Binder variants against an HNH domain-containing protein

Target, an HNH domain-containing protein: MSMFNEVRAVPKPTFKRRVKKQKDRGKITSKVLAEVWERDKGCCVLCKKSSKQVWTLEGHHIIFRSQGGTGEPWNVALACGPVTQSGTCHWKAHNTRAGRLAFIEYQQKTLLPFYQGGAS

Starting minibinder: MSPEQEKKYQKFLRKYYYKAYEKGGFTEEEVEEVFDKIIKEHPEFKEVLEKNKDGFKNYFINI

Predicted complex (target, then binder):
């Protein structure tokens, strides 16, 4: 008999959900990020540059995670980064009103209809 | 800063950004502690950090 236990799921303790749930709330999972990459065609949704044209592409919480935003695909967009570098679209989303509003408009006009209309 | 120094600065900042992301964002106190720690350990980044102080807070707190 195999001594491997890697196929056996470790049960999550339900009584710990409040302590660990706050830490994990709003995280973009790898599954969601893969969906977002495919949906956004490997490009920043604002400037349309691909991963070959920018330093990196990052998943951006359109409604900030710290302000209650979720990690669901309709709240996540690819943005050119890094977020720490002035001038990238991800940096602008956090540091300018125009950048923040541009992503919110994209959510309202494109993402929410996309998921509500069943086109996903 | 040279292109090489800029890459080092950004790689360094992204380490702290990932720490903030994993805990769901830093408090303002935590941002100040990180700011002070970076300046002590890397005084060569002091001027660029101070110049971008507001931006520093924006992406560490608002994840």

All structures and binding effects described here are computed predictions, not experimental measurements.

1. Binder loop residue N62 rests against target F64 and hydrogen-bonds to target S66 and, through its backbone, H94. Would the starting design, the first parent, bind better or worse after N62->Y? Prediction: Neither, it should be similar. Tyrosine keeps only the backbone bond, while binder Q10 gains contact with target W55, perhaps offsetting the losses. The parent stays.

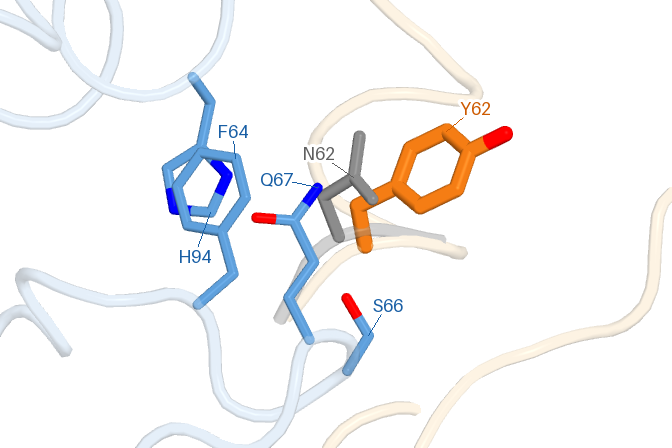
N62->Y, with the old side chain in gray, the new one in orange and target F64, S66, Q67 and H94 in blue. Each close-up shows one of several predicted models, with close polar atoms joined by dashes; the text follows the consensus of the predictions, so the two can differ.

2. Binder Y21, in helix 1, contacts target K27 and H61 and hydrogen-bonds to I28 and R65. Binder Y59, in helix 3, lies against target V83, T84, W91 and H94. Would you expect Y21->Q with Y59->I to destabilise the complex? Prediction: No, it is likely stabilised. Q21 keeps the backbone bond to R65, and I59 still meets V83 and H94. Binder F56 gains contact with target T84, while binder E22 loses its salt bridge to target K27. Smaller side chains may fit better, though this variant cannot separate the changes. Both carry forward.

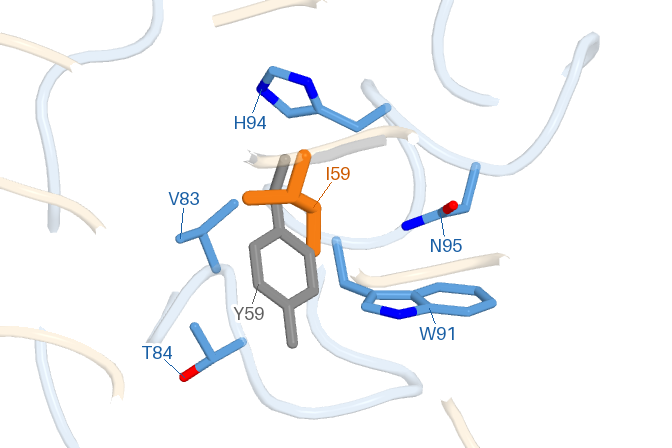
Y59->I beside target V83, T84, W91 and H94.

3. Binder Y17, in helix 1, leans on target V83. Quick sanity check on Y17->S: gain, loss, or wash? Prediction: Loss. Serine makes no lasting target contact and is probably too short to cover the nonpolar valine. Although binder N62 regains its bond to target S66, the parent keeps Y17.

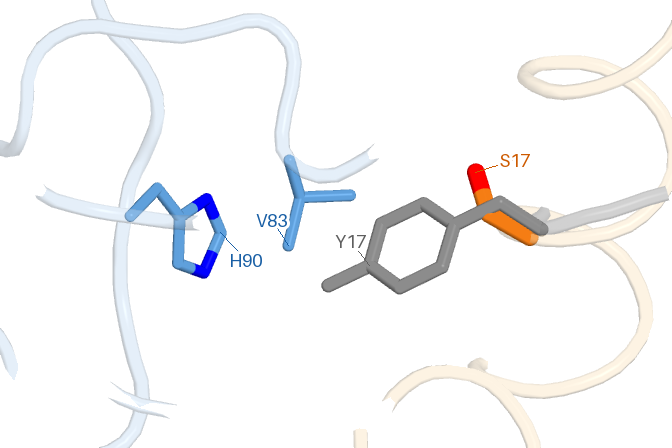
Y17->S beside target V83 and H90.

4. Would binding be better or worse after Y17->H, which replaces the binder's ring against target V83 with a different one? Prediction: Worse, apparently. Histidine still touches V83, and binder Q10 trades contact with target P82 for a hydrogen bond to the target T84 backbone. A smaller, more polar ring may cover valine less well. Y17 stays.

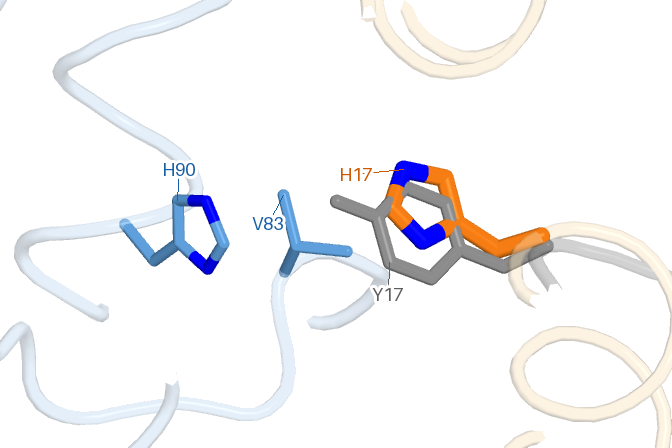
Y17->H beside target V83 and H90.

5. The binder's last residue, I63, sits against target loop residues R65 and S66. Would you expect I63->V to destabilise the complex? Prediction: No, the complex is likely stabilised. V63 exchanges that packing for a hydrogen bond from its backbone to S66, possibly because a shorter side chain lets the chain end settle closer. This variant becomes the parent.

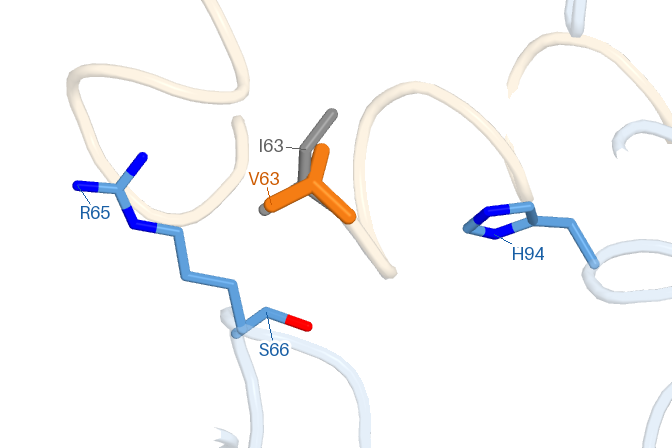
I63->V beside target R65, S66 and H94.

6. In helix 1, binder R14 forms a salt bridge with target E58 and touches P82, while binder Q21 bonds through its backbone to target R65. Is R14->Y with Q21->Y a gain, loss, or wash? Prediction: A large loss. Y14 touches both partners, but a neutral hydrogen bond replaces the salt bridge. Y21 adds a bond to the target I28 backbone, and the binder's tail loses its backbone bonds to target H94 and S66. The missing charge may matter, but neither change is isolated here. Both are dropped.

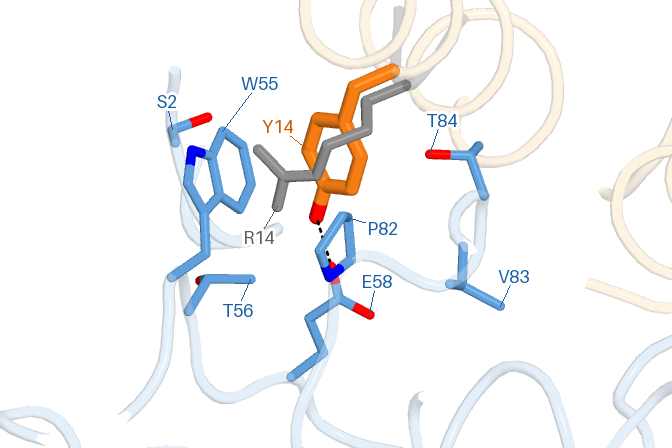
R14->Y beside target W55, E58 and P82.

7. Would binding be better or worse after R14->Q alone, replacing the binder's partner for target E58 and P82? Prediction: Much worse, apparently. Glutamine touches P82 and hydrogen-bonds to E58, but the salt bridge goes, as does the bond from binder V63 to target S66. In this parent, a neutral donor seems a poor substitute for the charge pair. R14 stays.

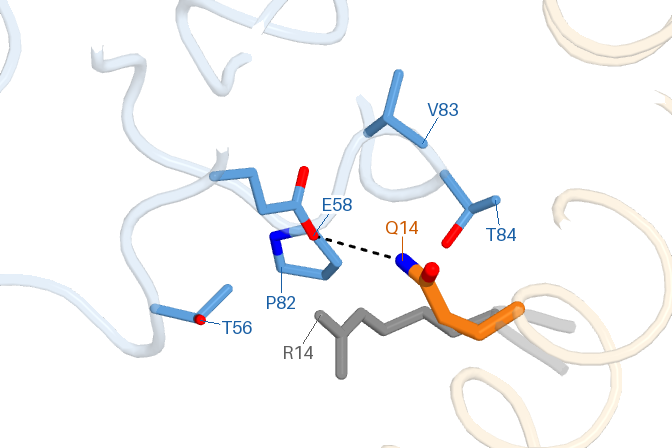
R14->Q beside target E58, P82 and T84.

8. Binder I59 nestles against target V83 and H94. Would you expect I59->Y, restoring the starting residue, to destabilise the complex? Prediction: Yes, it is likely destabilised severely. No reliable bound arrangement emerges, so the new contacts are unknown. Tyrosine may be too bulky for this parent, which suggests that isoleucine contributed to variant 2. I59 stays.

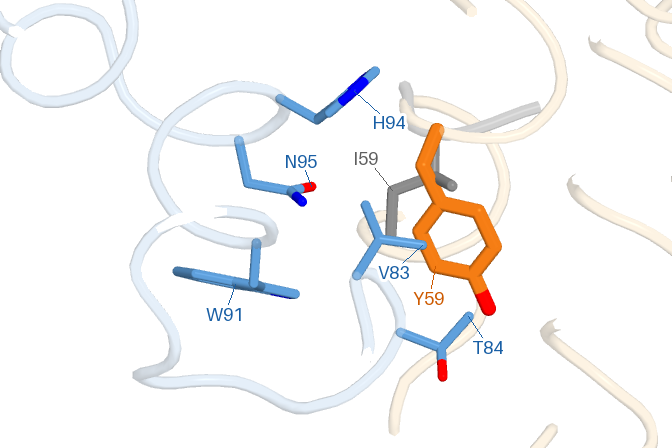
I59->Y beside target V83, T84, W91 and H94.

9. Binder K23, in helix 1, only grazes the target's own K23. Quick check on K23->Q in the binder: gain, loss, or wash? Prediction: Loss. Glutamine is just as peripheral. Removing a positive charge near another might seem helpful, and the contacts do not explain the result. The parent is unchanged.

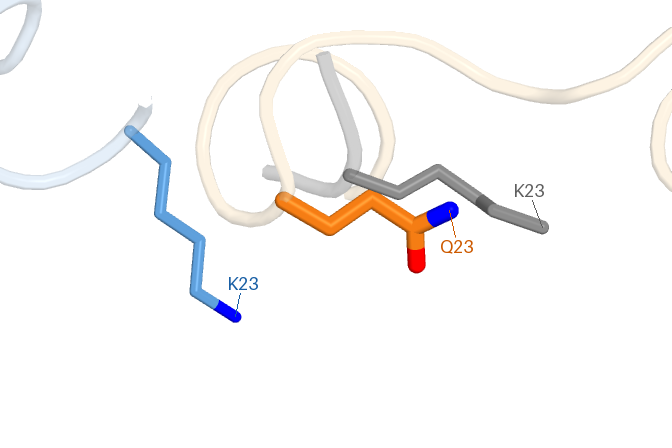
Binder K23->Q beside target K23.

10. Binder N62 touches target F64 and bonds through its backbone to target H94. Would binding be better or worse after N62->F? Prediction: Worse, apparently. Phenylalanine keeps both contacts, leaving the cause unclear. As with tyrosine, offering F64 an aromatic neighbour brings no predicted benefit. N62 stays.

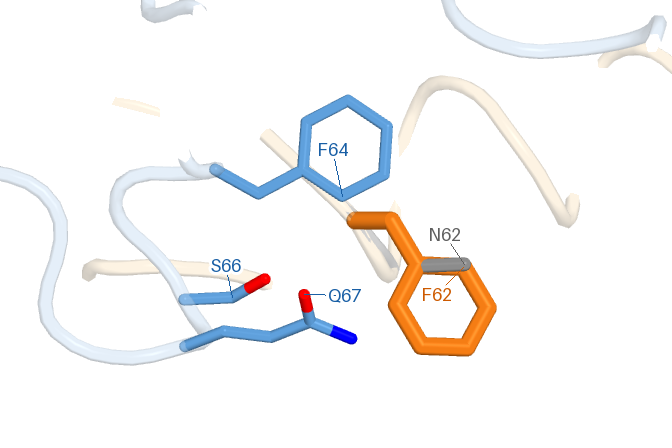
N62->F beside target F64, S66 and Q67.

11. Binder E22, in helix 1, scarcely reaches target R65. Would you expect E22->D to destabilise the complex? Prediction: Yes, it is likely destabilised. Aspartate forms a salt bridge with target K23 and binder Q10 meets target W55, but binder V63 loses its bond to target S66. That loss, or aspartate's lower helix propensity, may outweigh the additions. E22 stays.

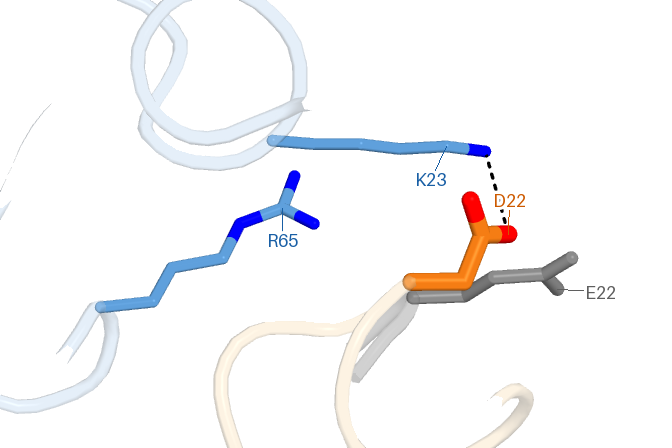
E22->D beside target K23 and R65.

12. Binder G55, in helix 3, hydrogen-bonds through its backbone to target N95. Is G55->I a gain, loss, or wash? Prediction: A large loss. Isoleucine merely brushes target W91 and N95. The bond disappears, along with the binder tail's backbone bonds to target H94 and S66, though others form. A branched side chain probably blocks the close approach that glycine allows. G55 stays.

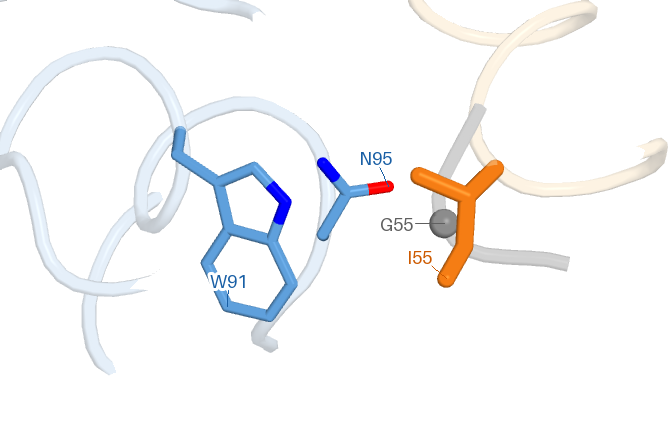
G55->I beside target W91 and N95.

13. Binder G55 and its helix 3 neighbour N58 both hydrogen-bond to target N95. Would binding be better or worse after G55->Y with N58->H? Prediction: Worse, apparently. Y55 meets target W91, H94 and N95 and bonds to the V83 backbone, while H58 touches target F64 and bonds to H94. However, the binder shifts, breaking its R14 salt bridge to target E58 and its Q21 bond to target R65. Accommodating the added bulk may cost helix 1 its hold. Neither change is kept.

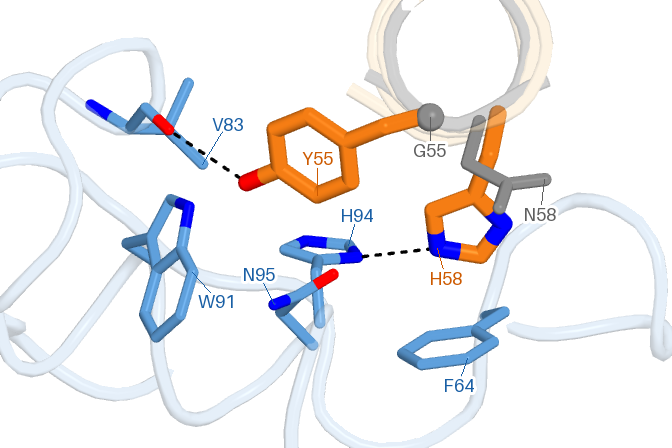
G55->Y and N58->H, with the old binder overlaid on the new pose, beside target F64, V83, W91, H94 and N95.

14. Binder F56, in helix 3, presses against target T84. Would you expect F56->Q to destabilise the complex? Prediction: No, it is likely stabilised. Glutamine keeps the contact and adds a hydrogen bond to the T84 backbone. Binder Q10 also bonds to the target Q85 backbone, and binder I59 reaches target W91. The amide and these nearby adjustments may together improve the fit. This variant becomes the parent.

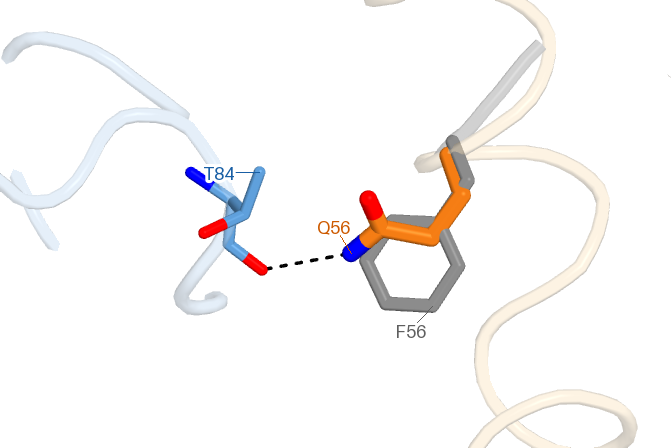
F56->Q beside target T84.

15. Binder R14 now touches target W55 and P82 while pairing with E58, and binder Q56 touches and bonds to target T84. Quick check on R14->Q with Q56->L: gain, loss, or wash? Prediction: Wash. Q14 keeps P82 and hydrogen-bonds to T84, while L56 only rests against T84. Unlike in variant 7, losing the salt bridge is tolerated. The new bond or the different residue at binder position 56 may compensate. The parent stays.

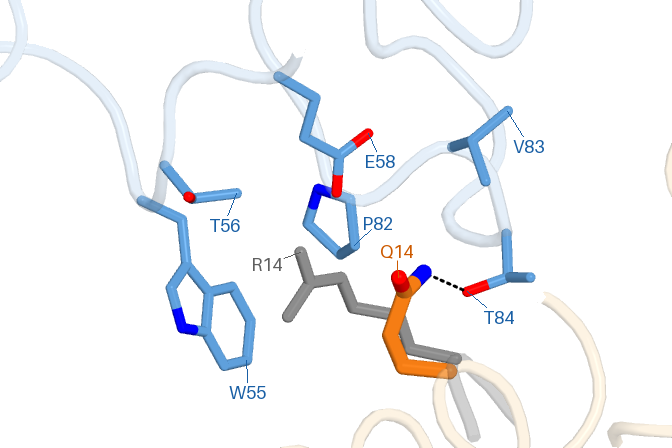
R14->Q beside target W55, E58, P82 and T84.

16. Binder Q56 and V63 touch and hydrogen-bond to target T84 and S66, respectively. Would binding be better or worse after Q56->Y with V63->P? Prediction: Neither, it should be similar. Y56 contacts T84 without the bond, and P63 bonds backbone to backbone with target R65. Binder Q21 switches from R65 to target H61, and binder Y17 reaches target H90. These exchanges may roughly cancel. Neither change is kept.

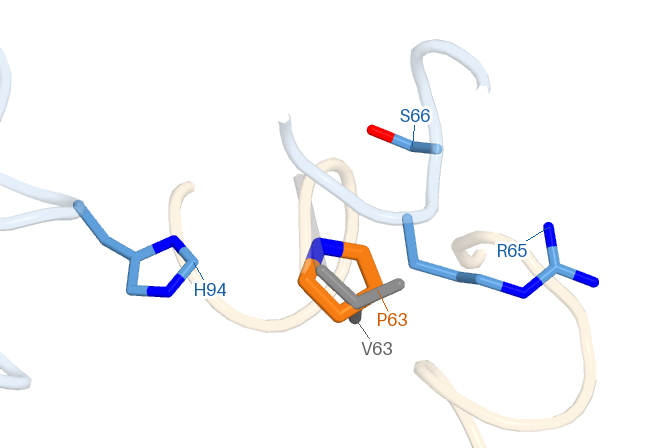
V63->P beside target R65, S66 and H94.

The best design overall is variant 14, which carries Y21->Q, F56->Q, Y59->I and I63->V and is predicted to bind far better than the start.

Its sequence: MSPEQEKKYQKFLRKYYYKAQEKGGFTEEEVEEVFDKIIKEHPEFKEVLEKNKDGQKNIFINV

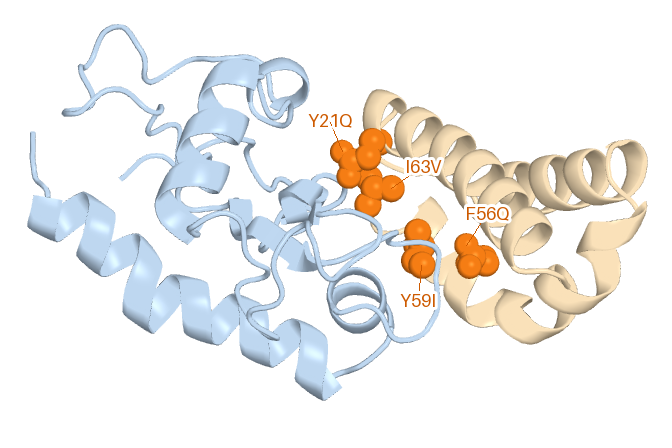
The whole final complex, with the target in pale blue, the binder in pale orange and the side chains that differ from the start as orange spheres.

What does this target want from a binder? The predictions favor holding the target's P82 to Q85 loop with two helices. From binder helix 1, Q10 supplies hydrogen bonds, L13 lies against target T84, and Y17 covers target V83, where serine and histidine both do worse. Arginine is the safest choice at binder position 14, opposite target E58, although one combination does as well without it. Binder Q21 bonds to target R65, but its benefit is never isolated.

In binder helix 3, the predictions favor glycine at 55 and the N58 amide beside target N95, glutamine over phenylalanine at 56, and a compact, nonpolar isoleucine at 59 against target V83, W91 and H94. In the binder's tail, they favor keeping N62 and using the shorter valine at 63, with backbone bonds to target H94 and S66. They argue against bulk at 55, tyrosine at 59, phenylalanine at 62, and even the mild-looking binder changes E22->D and K23->Q at the edge of the interface.